The target is the bacterial [ribosomal protein bS18]-alanine N-acetyltransferase.

Target sequence: MNIRASEETDLARILQIENSVFQNSAWTRAMISDELTLNVDRKTWVIDSNKELVGYCMLRYGPNEVHLVNMAVDPSLQKMGIGKKLLIHFLDNIPKYSSAYLEVKRGNFPAIKLYLNAGFKDISIREGYYPDGEDAIVMCLNK

Starting minibinder sequence: MRESVRRYYAAMEVARDTFIREWRAAEAGDSSGEGQDKAYLDYSRARVAIFLEYQRLNEEEEAQ

Predicted structure:
Amino acid sequence: MNIRASEETDLARILQIENSVFQNSAWTRAMISDELTLNVDRKTWVIDSNKELVGYCMLRYGPNEVHLVNMAVDPSLQKMGIGKKLLIHFLDNIPKYSSAYLEVKRGNFPAIKLYLNAGFKDISIREGYYPDGEDAIVMCLNK
Amino acid sequence: MRESVRRYYAAMEVARDTFIREWRAAEAGDSSGEGQDKAYLDYSRARVAIFLEYQRLNEEEEAQ
């Protein structure tokens, strides 16, 4: 498996995974396309397996902080530790003395477990954050 | 807290509030999703501008 920076030509494959994983909650083509556009405040890491993109994580930068704003893995490959590999890569490539932040649905226990195992801690709850009324857990990791 | 950082978070709060307001208005009035896309893209541009201003102010603070 190989982790690399995203390219704009990854759009079609990322959308395929995004729609498969998130369905009604998937980001639109316009939102994903914008996130893949190179800019100073963002980065997307992708992971290839057998020359096919199988996962991604999307980051936004702030003052001494990085936000994980979207992450997904091809559903057919989720038991292979791909999410963990992406997360480790992300955390290894953020600036020294930075904090990493994310929001996760309170009921998404597999994702919460993944983040806890990587060293994230829950720090607050945003009530009714998601359109379906579900709460978000805000998690943070300090490097 | 450094002034560059304080201004960053203040501006981001405004940008986020604007985004939520525009997103919800589009959600109520438009089944096509184009209004929601516009709200997101406007927010994305605002975040870039806010980040660039932070970098500029931070450089000035470090130069003193």

Every structure here, and every gain, loss or tie in binding, is computed rather than measured.

Q: The first candidate makes the binder substitutions D37F, R47Q, F51L and Q55E. D37 hydrogen-bonds to target T28, R47 lies against target R60, F51 covers target V40, D41, Y61 and G62, and Q55 grazes target V40. Is it predicted to bind more strongly?

A: No, it appears to bind far more weakly, with no reliable placement on the target. Giving up a hydrogen bond and a broad aromatic contact together may be responsible.

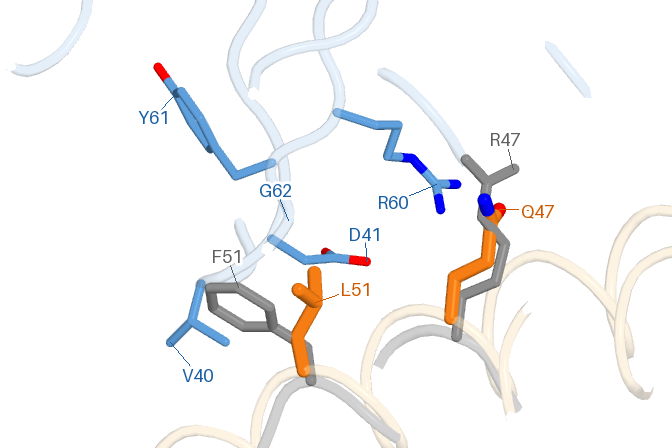
F51L and R47Q are overlaid on the earlier pose near target V40, R60 and Y61, with old side chains gray, new ones orange and target residues blue. Each close-up shows one of several predicted models, with close polar atoms joined by dashes; some don't hold up in repeat predictions, and the text doesn't count them.

Q: Binder Y8 and Y54 rest on target P63, Y9 hydrogen-bonds to target E65, and V48 touches target N39. In which direction do Y8T, Y9S, V48I and Y54I push predicted binding?

A: Sharply downward, leaving the binder's position uncertain. Aromatic rings pack well against proline, and the smaller replacements probably cannot cover that loop.

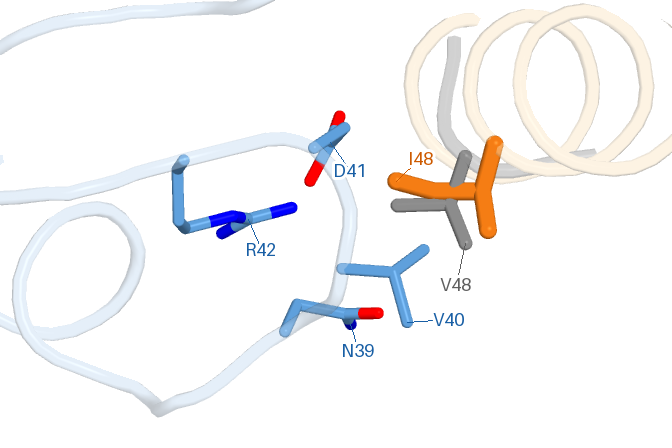
V48I is overlaid on the earlier pose beside target N39 and V40.

Q: Binder D37 and Y40 hydrogen-bond to target T28 and E35, while R47 and V48 touch target R60 and N39. Do D37N, Y40W, R47P and V48R strengthen or weaken the modelled complex?

A: They weaken it greatly, and no convincing arrangement emerges. Tryptophan lacks tyrosine's hydroxyl, and proline may disrupt the binder's second helix.

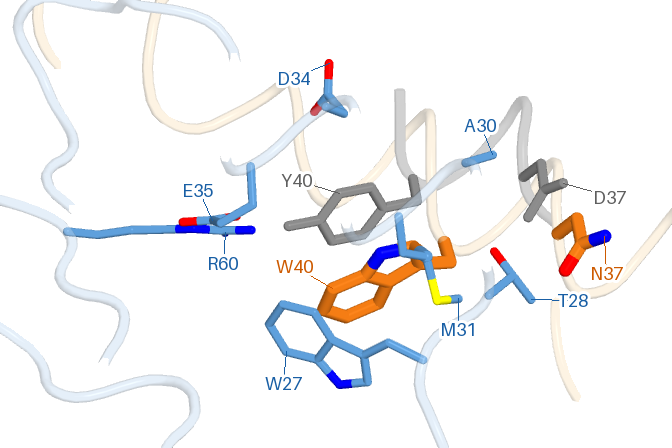
Y40W and D37N appear near target T28, M31 and E35.

Q: Binder Y9 contacts target E65, and F51 covers the target patch around V40 and Y61. In the model, do Y9K and F51K tighten or loosen the complex?

A: They loosen it drastically, and the docking becomes unreliable. Lysine could complement nearby acids, but is probably a poor stand-in for a flat, nonpolar ring at 51.

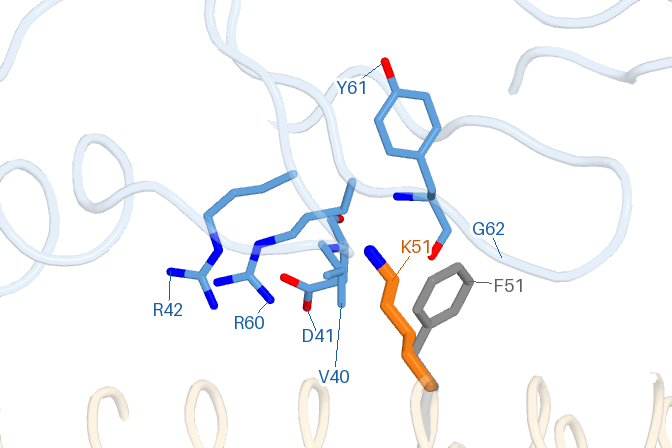
F51K is overlaid on the earlier pose among target V40, D41 and Y61.

Q: Binder R47 sits near the like-charged target R60, and F51 spans target V40, D41, Y61 and G62. Are R47M and F51N predicted to undermine the best design so far?

A: Yes, they undermine it. M47 still touches target R60, but N51 reaches only target D41, and binder Y40 loses target D34. The lost packing seems to outweigh any relief from charge repulsion.

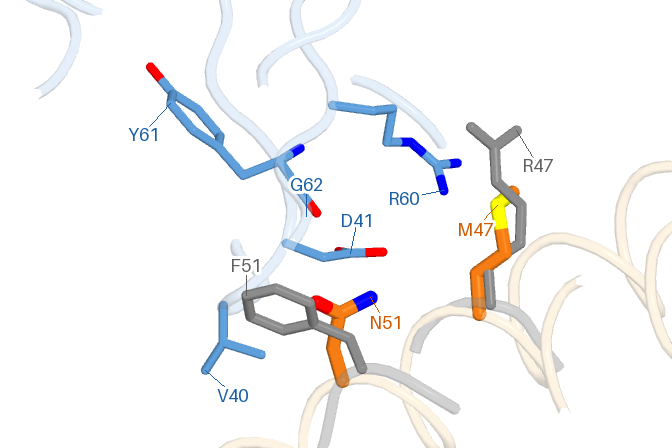
F51N and R47M appear with target V40, D41 and R60.

Q: Binder D37, Y40 and S44 hydrogen-bond to target T28, E35 and D34 respectively, and F51 lies on target Y61. Do D37N, Y40W, S44T and F51K sacrifice predicted binding strength?

A: Yes, a great deal, and the binder finds no dependable position. Even similar side chains may misalign hydrogen bonds, though losing the ring at 51 could suffice.

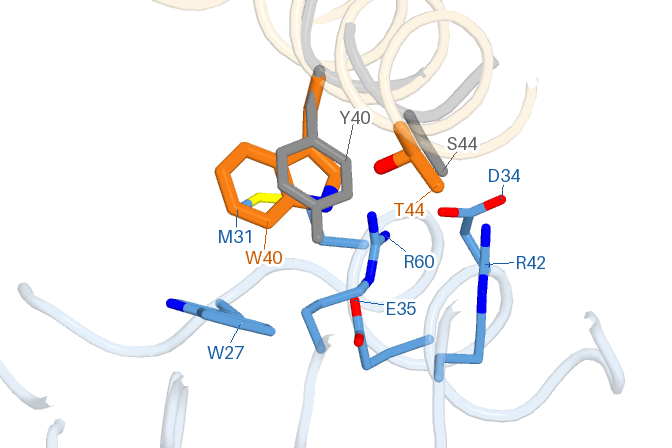
Y40W and S44T are overlaid on the earlier pose near target D34, E35 and R42.

Q: Binder Y9 hydrogen-bonds to target E65, and V48 touches target N39. Is the candidate with Y9R and V48R predicted to bind more strongly?

A: No, it appears comparable, and the starting design stays. R9 forms a salt bridge with target E65, while R48 still touches target N39. Both positions seem to tolerate a long, charged side chain that preserves the contact.

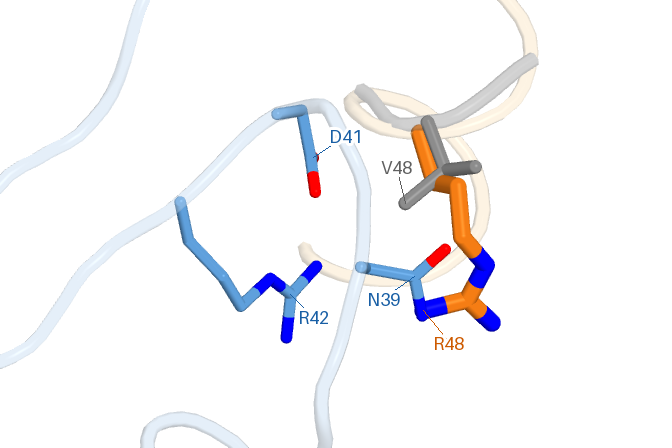
V48R appears beside target N39, D41 and R42.

Q: Binder Y9 and D37 hydrogen-bond to target E65 and T28. In which direction do Y9I and D37A push predicted binding?

A: Steeply downward. I9 makes no lasting contact, A37 merely rests on target T28, and the binder shifts, separating its V5 from target P63 and its Y40 from target D34. Neither new side chain can hydrogen-bond, so the old bonds likely helped hold the binder in register.

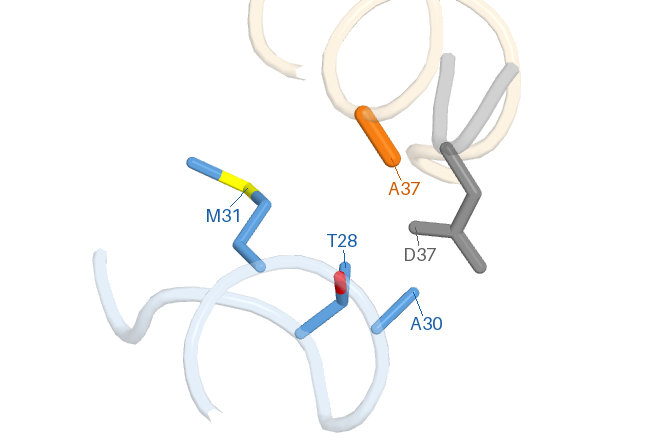
D37A appears near target T28, A30 and M31.

Q: Binder Y8 and F51 both touch target G62, D37 bonds to target T28, and L41 meets target D34. Do Y8F, D37G, L41I and F51H strengthen or weaken the modelled complex?

A: They weaken it severely, leaving no trustworthy pose. Glycine removes a bonding side chain and tends to destabilize helices, while histidine may be too small and polar at 51.

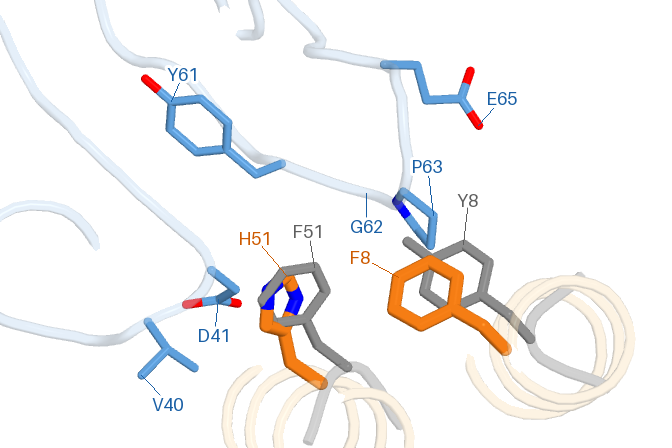
F51H and Y8F appear around target Y61, G62 and P63.

Q: Binder Y8 rests on target P63, R47 on target R60, and F51 and L52 on target V40. In the model, do Y8I, R47K, F51L and L52M tighten or loosen the complex?

A: They loosen it considerably, and its geometry is uncertain. Two aromatic rings are gone, suggesting that hydrophobicity alone may not replace their shape.

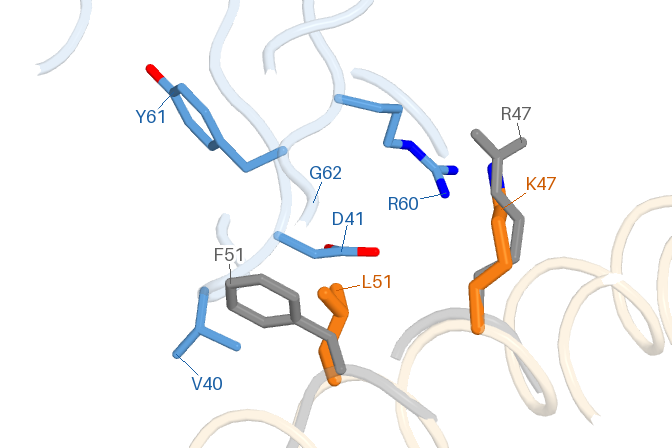
F51L and R47K are overlaid on the earlier pose near target V40, R60 and Y61.

Q: Binder R16 grazes target Y129, and Y43 has no persistent target contact. Are R16H and Y43W predicted to undermine the best design so far?

A: No, they build on it, and this candidate becomes the best design so far. H16 packs against target Y129 and hydrogen-bonds to its backbone, while W43 only brushes target R60. Histidine's compact ring, able both to pack and to bond, is the likelier contributor, although neither substitution is tried alone.

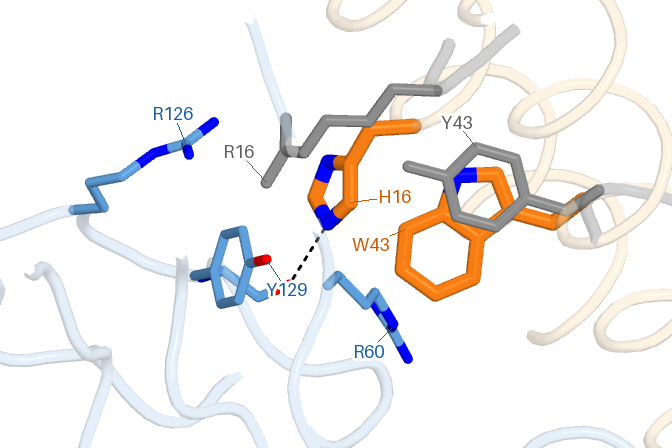
R16H and Y43W appear with target R60, R126 and Y129.

Q: In this design, binder W23 bridges target M31 and P131, R24 skims the target's P131 loop, Y40 hydrogen-bonds to target E35 and R60, and Y54 touches target P63. Do W23F, R24Q, Y40F and Y54T sacrifice predicted binding strength?

A: Yes, heavily, with no credible docking. Phenylalanine lacks the hydroxyl used at 40 and may be too small to span the gap at 23.

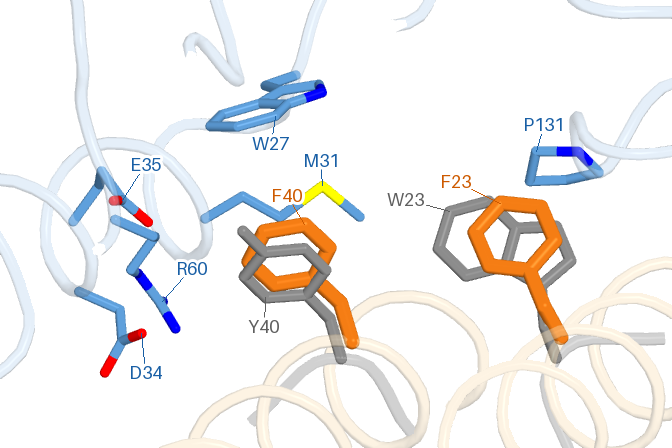
Y40F and W23F appear among target M31, E35 and P131.

Q: Binder Y9 hydrogen-bonds to target E65, and S44 to target D34 and R42. Is the candidate with Y9L and S44D predicted to bind more strongly?

A: No, it appears much weaker, and its placement is unresolved. Leucine offers target E65 no hydrogen bond, and aspartate may be repelled by target D34.

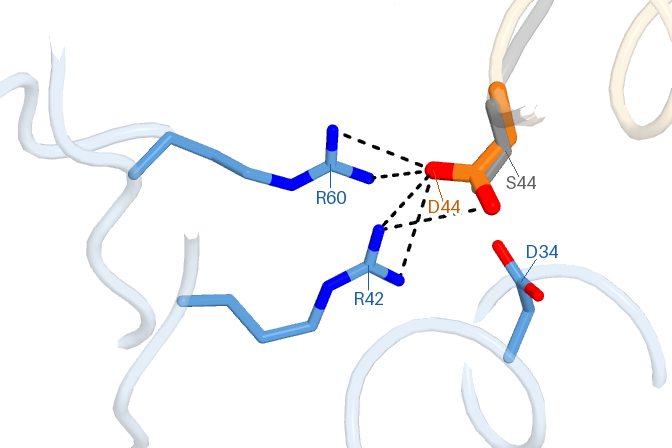
S44D appears near target D34, R42 and R60.

Q: Binder Y8 touches target P63, F19 and I20 touch target P131, and Y40 covers target M31 and D34. In which direction do Y8R, F19W, I20S and Y40N push predicted binding?

A: Far downward, without a well-defined complex. Polar replacements probably strip away packing at three separate patches, obscuring any effect of W19.

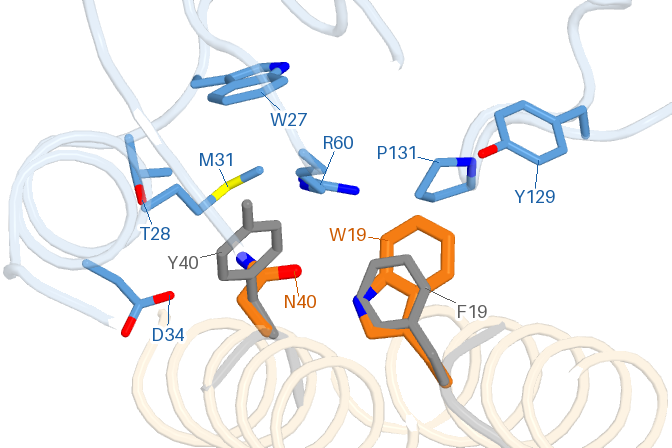
Y40N and F19W are overlaid on the earlier pose near target M31, D34 and P131.

Q: Binder Y9 bonds to target E65, W23 and R24 meet the target's P131 loop, and Y54 touches target P63. Do Y9H, W23Y, R24K and Y54L strengthen or weaken the modelled complex?

A: They weaken it markedly, and the binder's location is in doubt. Every side chain shrinks, so reduced reach is one possible cause.

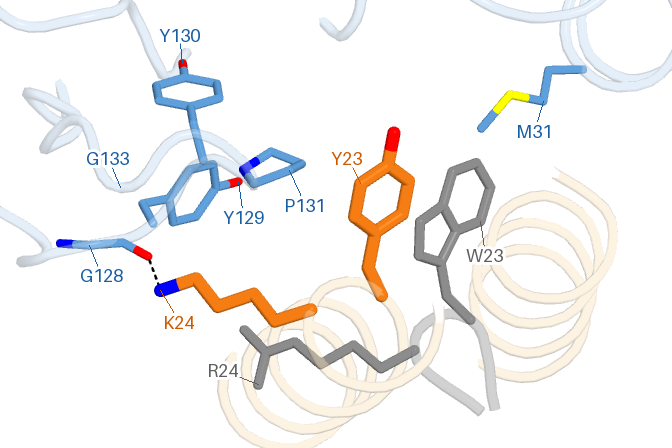
W23Y and R24K appear beside target M31, Y130 and P131.

Q: Binder Y8 touches target P63, E13 has no regular partner, D37 bonds to target T28, and F51 lies on target Y61. In the model, do Y8M, E13Y, D37R and F51R tighten or loosen the complex?

A: They loosen it greatly, and no firm arrangement is found. Long, flexible arginines may suit neither the short hydrogen bond at 37 nor the flat contact at 51.

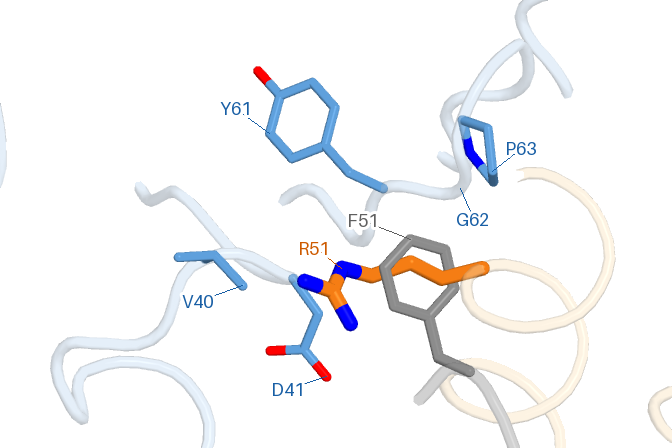
F51R appears among target V40, Y61 and G62.

Q: Binder Y9 bonds to target E65 and F19 rests on target P131, while A46 and N58 make no consistent contact. Are Y9Q, F19Y, A46T and N58Y predicted to undermine the best design so far?

A: No, they improve on it, and all are kept. Q9 and Y19 retain their partners, T46 still has none, and Y58 packs against target P63 and N64. Binder Y8 and V48 gain target E65 and D41, S44 takes over from Y40 in bonding to target R60, and R47 stops packing against that arginine. The added ring at 58 plausibly helps, but its share cannot be separated.

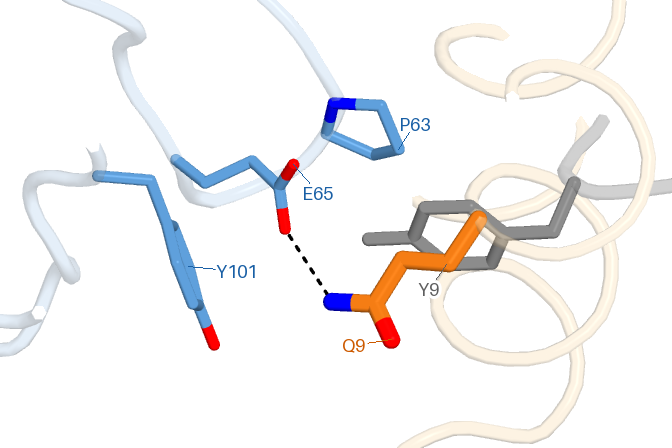
Y9Q appears with target P63, E65 and Y101.

The best design overall carries Y9Q, R16H, F19Y, Y43W, A46T and N58Y, and is predicted to bind far better than the start, with a confidently modelled interface.

Final sequence: MRESVRRYQAAMEVAHDTYIREWRAAEAGDSSGEGQDKAYLDWSRTRVAIFLEYQRLYEEEEAQ

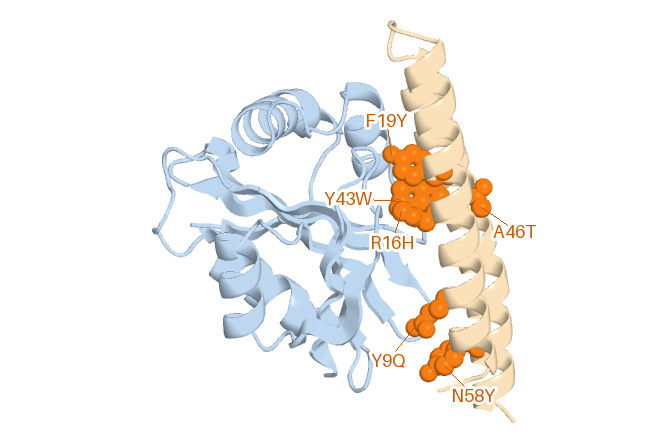
The final complex shows the target in pale blue, the binder in pale orange and the substituted side chains as orange spheres.

The predictions favor aromatic packing combined with well-placed hydrogen bonds, although substitutions always come in groups and individual roles remain inferences. On the binder's second helix, they favor F51 over the target's V40 and Y61 patch, D37 bonding to target T28, Y40 covering target M31 while bonding to E35, and small, neutral S44 beside target D34. Binder Y8 and Y58 supply rings for target P63.

On the first helix, the favored design sets H16 against target Y129, places Y19, I20 and W23 around target P131, and pairs E13 with target R126. Position 9 accepts tyrosine, arginine or glutamine as a partner for target E65, and position 48 tolerates arginine.

The predictions argue against replacing the rings at binder positions 8, 23, 40 and 51, disturbing the hydrogen bonds at 37 and 44, putting an aliphatic side chain at 9, or introducing proline or glycine into the second helix. They favor keeping these contacts and adding new ones from underused positions such as 16 and 58.